User: My target is a toxin from Nitrosomonadaceae, or possibly one domain of it, and I have a 72-residue minibinder.

Target: MPAIYKRPLAQEDLIEIWEYIAADSIDRADAFIDIVDDKLRTLATQPGMGRTRDELMAELHSFPVGRYILFYELVTDGIALVRVLHSARDIPAQFAGE

Starting binder: SKEEILEKLIELAAKMPATYKYYLEAAKKAKEGEEAGDEEAAEKFKSEKKGSAQHLRMLINNFNDLLAEYLQ

In silico complex, binder last:
């Protein structure tokens, strides 16, 4: 099984999303995290399933999950989740760096 | 920056006691509901126990990874 890493910013994104959904339904918040983890397992074995996003960051790919978009990068032994952002966000602004 | 990482570490740590207390209270209420035969309450608080445990794990995991980055 290829490795699946979650970068600290992706972990922060997931916590914020969990808290947002959990204010309405804890079960749905947990279900969202499960869906993300299941998708990451699929993407780790077939990383080309996502859309290439080299215009944002080298080796970056994206894949939608509901209203959110998973951004992941290819690494030597698998994938690393970089960000999880709502599809309505200004995506390029989130990757502009400093 | 290390200052930004430290601020995030403090914020994550600050959430942990309340999250753990919520977990303990949900566990207590789930058990009380089971003993009273109140299936609706038992199910509700079992869900809250599971969710708060998940929330706490996410906070701890994020804290640990940021701490490793901070100490480099």
């Amino acid at each position: 099984m290829p490795a699946i890493y979650k970068r600290p910013l992706a972990q922060e994104d997931l916590i914020e999303i969990w808290e947002y959904i959990a204010a309405d339904s804890i079960d749905r918040a947990d279900a969202f995290i499960d869906i993300v983890d299941d998708k990451l397992r699929t993407l780790a074995t077939q990383p080309g399933m996502g859309r290439t996003r080299d215009e944002l960051m080298a080796e970056l790919h994206s894949f939608p999950v509901g209203r959110y978009i998973l951004f992941y990068e290819l690494v030597t032994d698998g994938i690393a989740l970089v960000r999880v952002l709502h599809s309505a966000r200004d995506i390029p602004a989130q990757f502009a760096g400093e | 920056s290390k200052e930004e990482i430290l601020e995030k570490l403090i914020e994550l740590a600050a959430k942990m006691p309340a999250t753990y207390k919520y977990y303990l209270e949900a566990a207590k209420k789930a058990k009380e509901g089971e003993e009273a035969g109140d299936e609706e309450a038992a199910e509700k608080f079992k869900s809250e126990k599971k969710g708060s445990a998940q929330h706490l794990r996410m906070l701890i995991n994020n804290f640990n990874d940021l701490l490793a980055e901070y100490l480099q």

What does the site look like?

Model: It is a helical surface where the target's hydrophobic L14, I15, W18 and I33 lie between P8, Q11 and E12 at one end and I26, D27 and D30 at the other, with E19 alongside. All structures and outcomes here are a model's predictions, plausible but untested by experiment.

The binder's second helix lays M58 on the hydrophobic patch, flanked by H55, L59 and N62. From its first helix, K8 and K15 form salt bridges with target E12 and E19. Substitutions always refer to the binder, and each design is compared with the best so far, the template.

User: Does Y22Q+K50Q+L66K make the binder bind the target better?

Model: No, it is predicted to bind far worse. In the template, Y22 and K50 only graze target I26 and D30, while L66 rests on target P8. The new design cannot be placed reliably. Lysine may be a poor partner for the nonpolar proline ring, but any of the substitutions could be responsible.

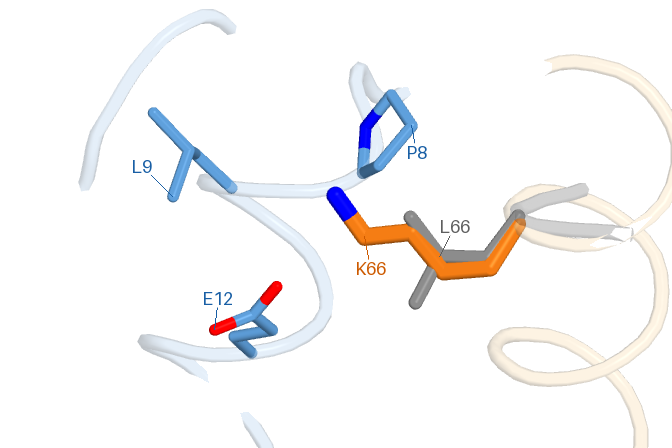
L66K, overlaid on the template's pose, near target P8, L9 and E12, with the old side chain gray, the new one orange and target residues blue. These views use one predicted model apiece and draw its polar contacts as dashes; the discussion ignores those that don't recur across predictions.

User: What is the net effect of Q54I?

Model: A large predicted loss in binding. The binder's Q54 lightly touches target W18, D30 and I33, and with isoleucine no dependable pose emerges. Those faint contacts do not explain so large a drop.

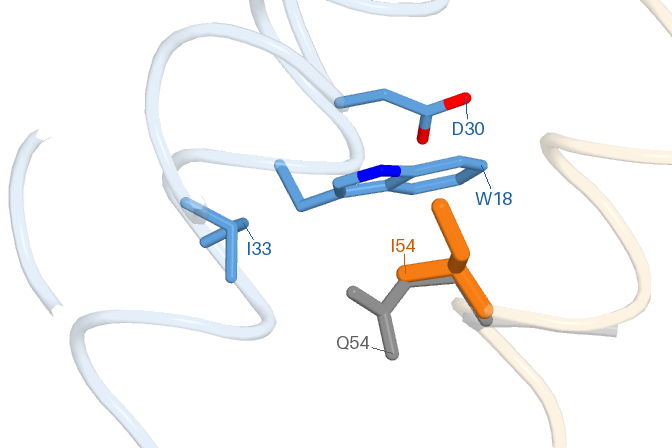
Q54I beside target W18, D30 and I33.

User: Tell me plainly whether L59F helps or harms binding.

Model: It harms predicted binding badly. The binder's L59 sits against target I15, whereas the phenylalanine design has no clear placement. A rigid aromatic ring may not fit where leucine does.

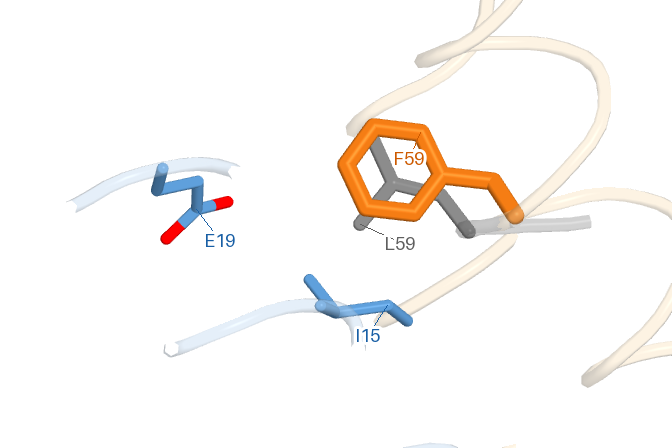
L59F beside target I15 and E19.

User: Does L12I+E48W+M58V improve binding?

Model: No, computed binding falls steeply. In the template, L12 brushes target I15, E48 leans on target I26, and M58 reaches target L14, I15, W18 and I33. Afterward the pose is uncertain. Short, branched valine probably cannot span the patch as methionine does, though this design does not isolate it.

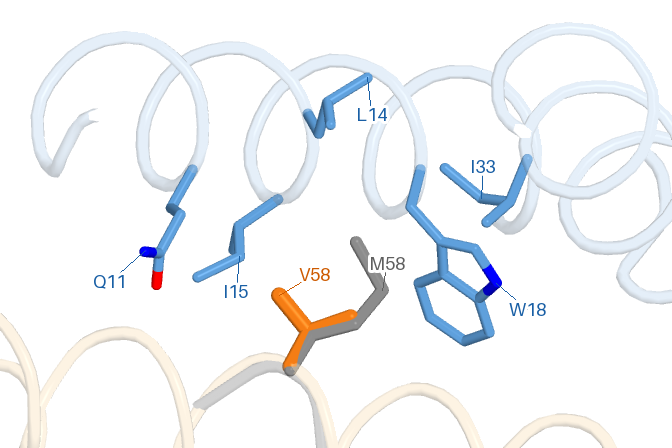
M58V, overlaid on the template's pose, with target Q11, L14, I15, W18 and I33.

User: What happens on balance with L12I+H55Y?

Model: A large net loss is predicted. Like histidine, binder Y55 lies against target W18 and E19 and hydrogen-bonds to the latter, while position 12 loses its faint touch on target I15. The binder's Q54 and the backbone of its G51 even gain hydrogen bonds to target D30. The contacts leave this loss unexplained.

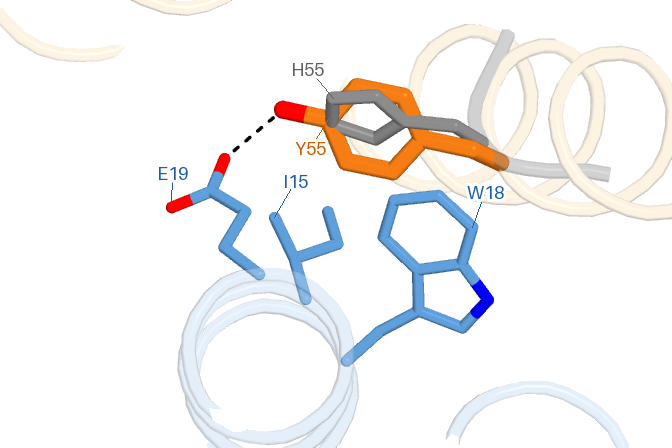
H55Y beside target I15, W18 and E19.

User: Does K50A+L66F help or harm?

Model: It harms modelled binding greatly. Binder position 50 still skims target D30, and F66 still meets target P8. However, the binder's D65 and the backbone of its N62 lose their hydrogen bonds to target Q11, and binder E11 comes near the similarly negative target E12. The interface may have shifted unfavorably.

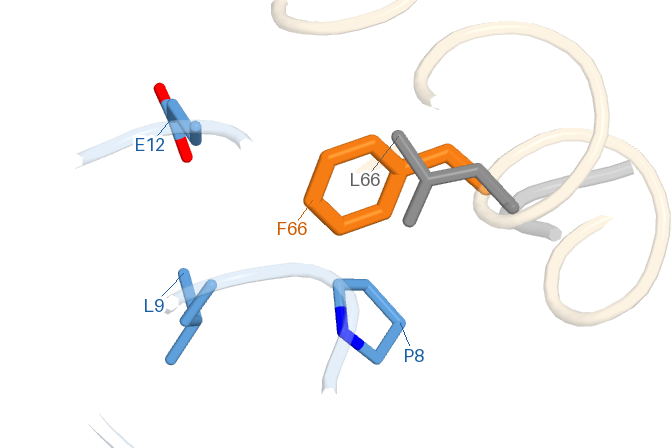
L66F beside target P8, L9 and E12.

User: Is binding any better with Q54N+N61R?

Model: No, it is expected to be much worse. Both binder positions make only light contact, Q54 with target W18, D30 and I33, and N61 with target Q11. Shortening one while giving the other a long, positive side chain leaves no trustworthy pose, and their effects cannot be separated.

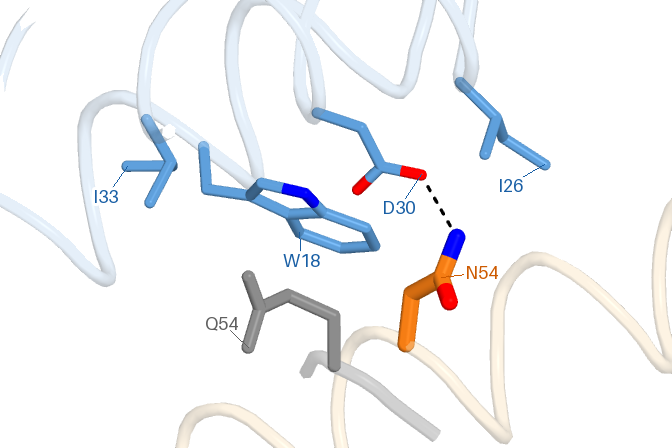
Q54N beside target W18, I26, D30 and I33.

User: What is the net result of L66Q?

Model: A large loss in predicted binding. Binder Q66 gains a hydrogen bond to target E12 but gives up leucine's packing against target P8. A surface hydrogen bond competes with water, so it probably does not repay the lost nonpolar contact.

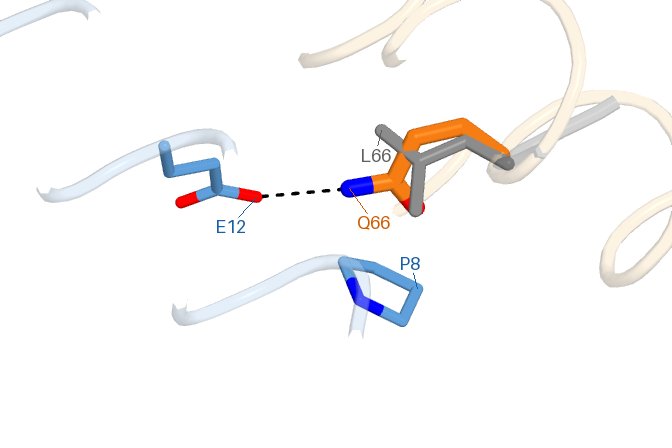
L66Q beside target P8 and E12.

User: Is S47H+L59W+L66W helpful or harmful?

Model: Very harmful, by the prediction. The template's S47 hydrogen-bonds to target D27, and its two leucines cover target I15 and P8. With all three enlarged, the binder finds no convincing position, perhaps because the bulk keeps its helix from seating.

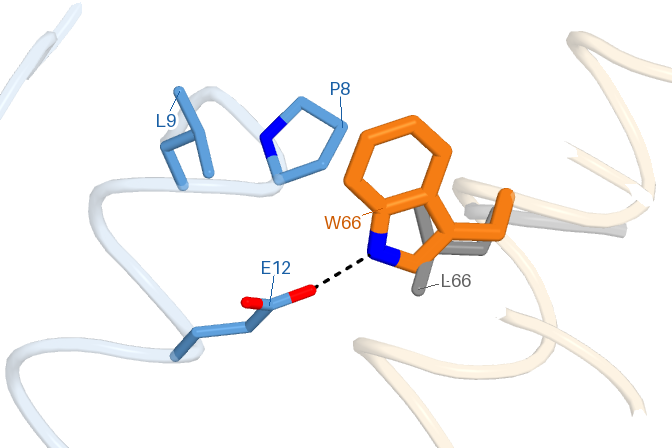
L66W beside target P8, L9 and E12.

User: Does T19I make it bind better?

Model: Yes, predicted binding goes up, and this design becomes the template. Position 19, in the binder's first helix, has no lasting target contact as either residue, but binder N62 gains a further hydrogen bond to target Q11. The benefit is presumably indirect, with isoleucine perhaps steadying the binder's own fold.

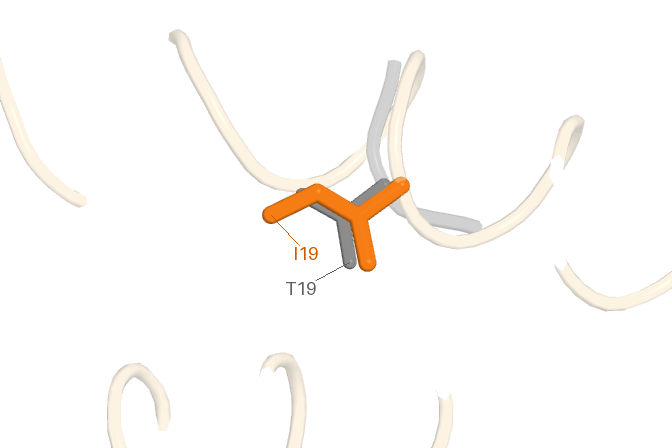
T19I, with no target residue near enough to draw.

User: What is the net effect of adding E69N to that template?

Model: A net loss in computed binding. Near the end of the binder's second helix, either residue only grazes target P8. Elsewhere, binder E48 leaves target I26 and binder N62 loses its new bond to target Q11, which suggests a small shift along the helix.

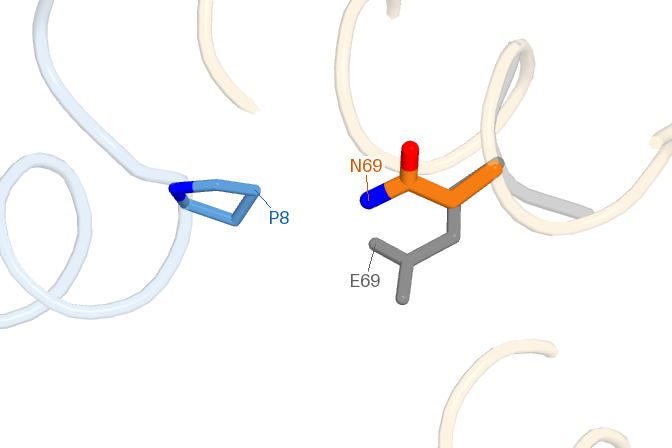
E69N beside target P8.

User: Plainly, does D65W+L66F help or harm?

Model: It harms predicted binding severely. The template's D65 hydrogen-bonds to target Q11 and its L66 covers target P8, but with two aromatics the placement is unreliable. Tryptophan cannot accept a hydrogen bond as aspartate does, and the neighboring rings may also crowd this end.

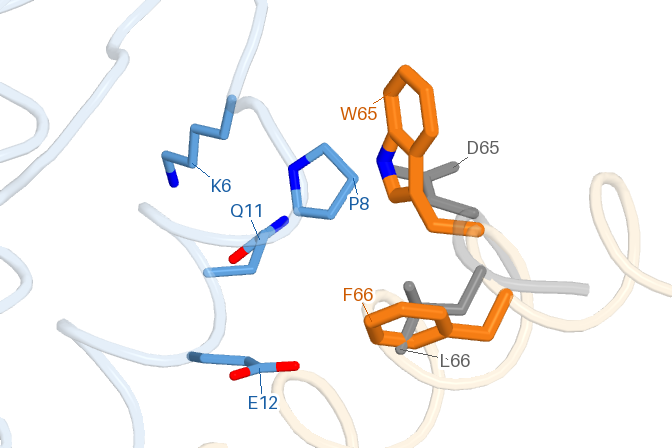
D65W+L66F beside target K6, P8, Q11 and E12.

User: Does N61E strengthen binding?

Model: No, modelled binding is far weaker. Binder position 61 stays in slight contact with target Q11, but the adjacent N62 loses a hydrogen bond to that glutamine. The longer, charged side chain may disturb the local polar arrangement, though the visible change is small for such a drop.

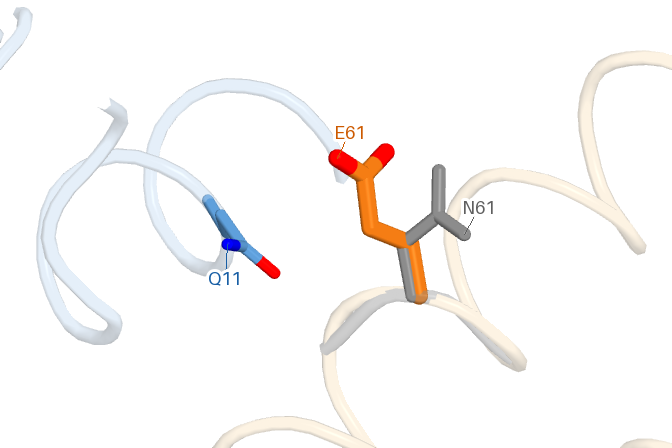
N61E beside target Q11.

User: Where does Q54I+N62Y leave binding overall?

Model: With a predicted net gain, so both substitutions join T19I in the template. Binder Y62 gives up asparagine's side-chain hydrogen bond to target Q11, keeps the backbone one, and extends its packing from target Q11 and I15 to P8 and E12. Binder I54 lies against target D30, as glutamine did, while binder K8 and E48 lose their packing on target E12 and I26.

Tyrosine's broader coverage is a plausible cause, but it is not tested alone. Q54I by itself does badly in the starting design, so its surroundings appear to matter.

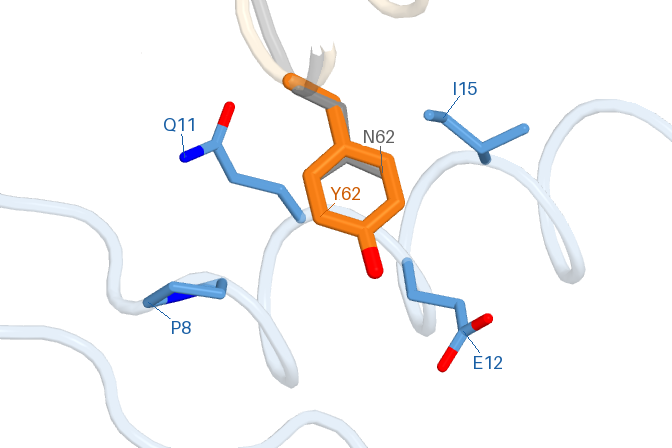
N62Y beside target P8, Q11, E12 and I15.

User: Tell me whether S47Y+I54H+D65W helps or harms.

Model: It does great harm to expected binding. The template's S47 and D65 hydrogen-bond to target D27 and Q11, with its I54 against target D30. The new design has no settled pose. Putting large rings in place of small polar groups at both ends of the site may be the cause.

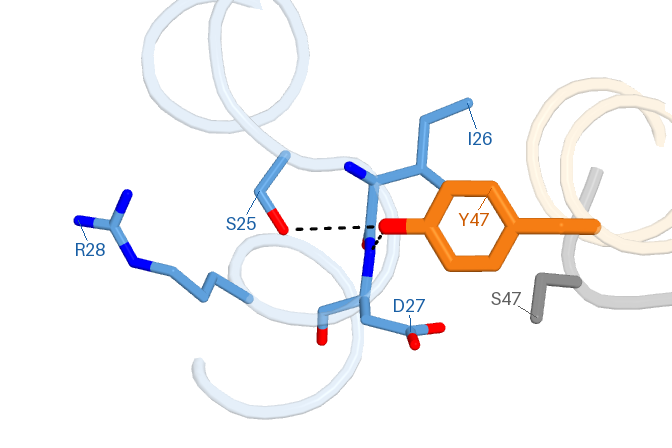
S47Y beside target S25, I26, D27 and R28.

User: Does L59Q+E69F give better binding?

Model: No, it is predicted to bind worse. Binder Q59 stays against target I15 and adds a hydrogen bond to target E19, and binder F69 turns a glancing touch on target P8 into real packing. These gains do not account for the result, though stripping water from glutamine beside a hydrophobic patch could be costly.

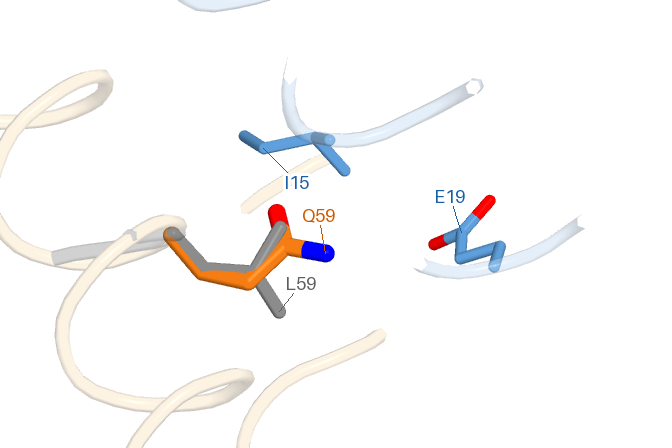
L59Q beside target I15 and E19.

User: What is the net effect of G51V+I54L+L59E?

Model: A large predicted loss. The template's G51 lies just within reach of target W18, I26 and D30, while its I54 and L59 meet target D30 and I15. No reliable pose remains. Valine may need room that glycine does not, and glutamate brings a negative charge near target I15 and E19, but neither idea is tested separately.

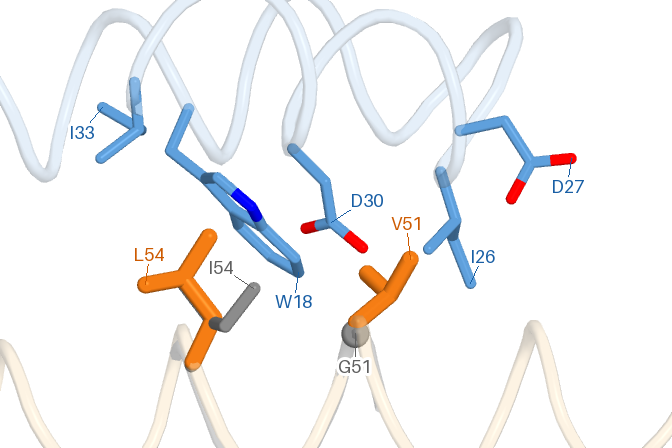
G51V+I54L, overlaid on the template's pose, with target W18, I26, D27, D30 and I33.

User: Does N61D+Y62L+D65S help or harm binding?

Model: It helps, according to the prediction, and all three enter the template. Binder L62 covers target P8, Q11, E12 and I15 just as tyrosine did, so that packing needs no aromatic ring. The backbone hydrogen bond to target Q11 now comes from binder D61 instead of position 62, and binder S65 keeps the bond that aspartate made to the same glutamine. Smaller side chains may let the helix seat more comfortably, but the credit belongs to the set.

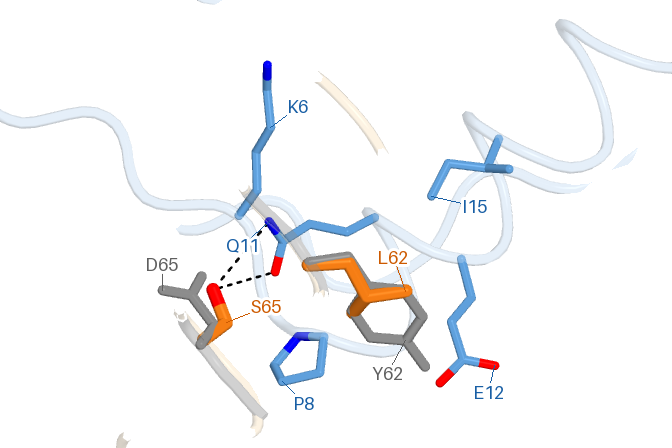
Y62L+D65S beside target K6, P8, Q11, E12 and I15.

User: Does L66Y make the binder bind better?

Model: No, predicted binding stays about the same, and the template keeps leucine. Binder Y66 holds on to target P8 and adds packing and a hydrogen bond with target E12. As with L66Q, reaching that glutamate brings no evident benefit, while keeping contact with the proline may be why tyrosine is tolerated here.

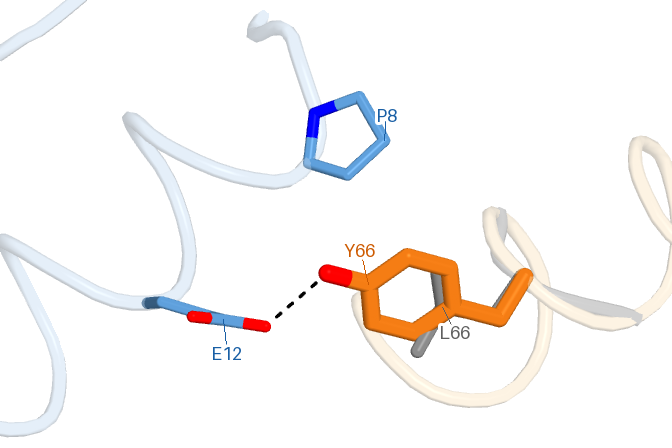
L66Y beside target P8 and E12.

User: Which design is best overall?

Model: The one carrying T19I+Q54I+N61D+N62L+D65S. It is predicted to bind far better than the starting design, and its interface is modelled with confidence.

Its sequence: SKEEILEKLIELAAKMPAIYKYYLEAAKKAKEGEEAGDEEAAEKFKSEKKGSAIHLRMLIDLFNSLLAEYLQ

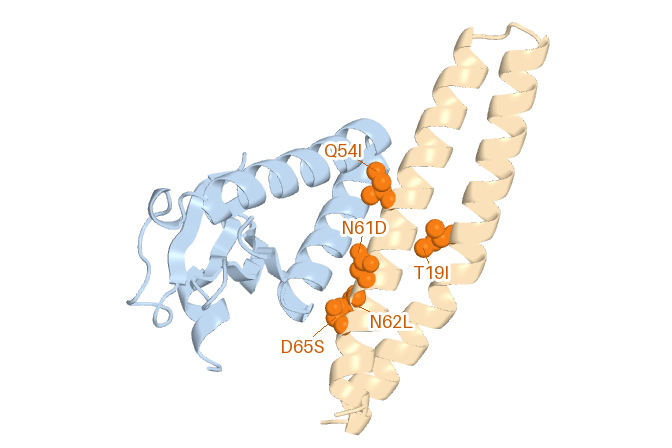
The whole final complex, with the target pale blue, the binder pale orange and side chains that differ from the start as orange spheres.

User: What does this target want from a binder?

Model: The predictions favor a helix with medium-sized nonpolar side chains at its center: M58 on target L14, I15, W18 and I33, L59 on target I15, L62 across target P8, Q11, E12 and I15, and L66 on target P8. Beside them, binder H55 meets target W18 and E19. Binder I54 rests on target D30, though it succeeds only in combination, and binder I19 helps from outside the interface.

Around that center, the favored design has small polar groups and complementary charges. Its S65 and the backbone of its D61 hydrogen-bond to target Q11, its S47 bonds to target D27, and its K8 and K15 pair with target E12 and E19.

The predictions disfavor phenylalanine at binder position 59, glutamate at 61 and glutamine at 66. With less certainty, since these come in combinations, they also argue against large rings at 47 and 65, valine at 51 or 58, tyrosine at 55, polar residues at 59 and phenylalanine at 66. They favor preserving the nonpolar fit and the hydrogen bonding to target Q11 over simply adding contacts.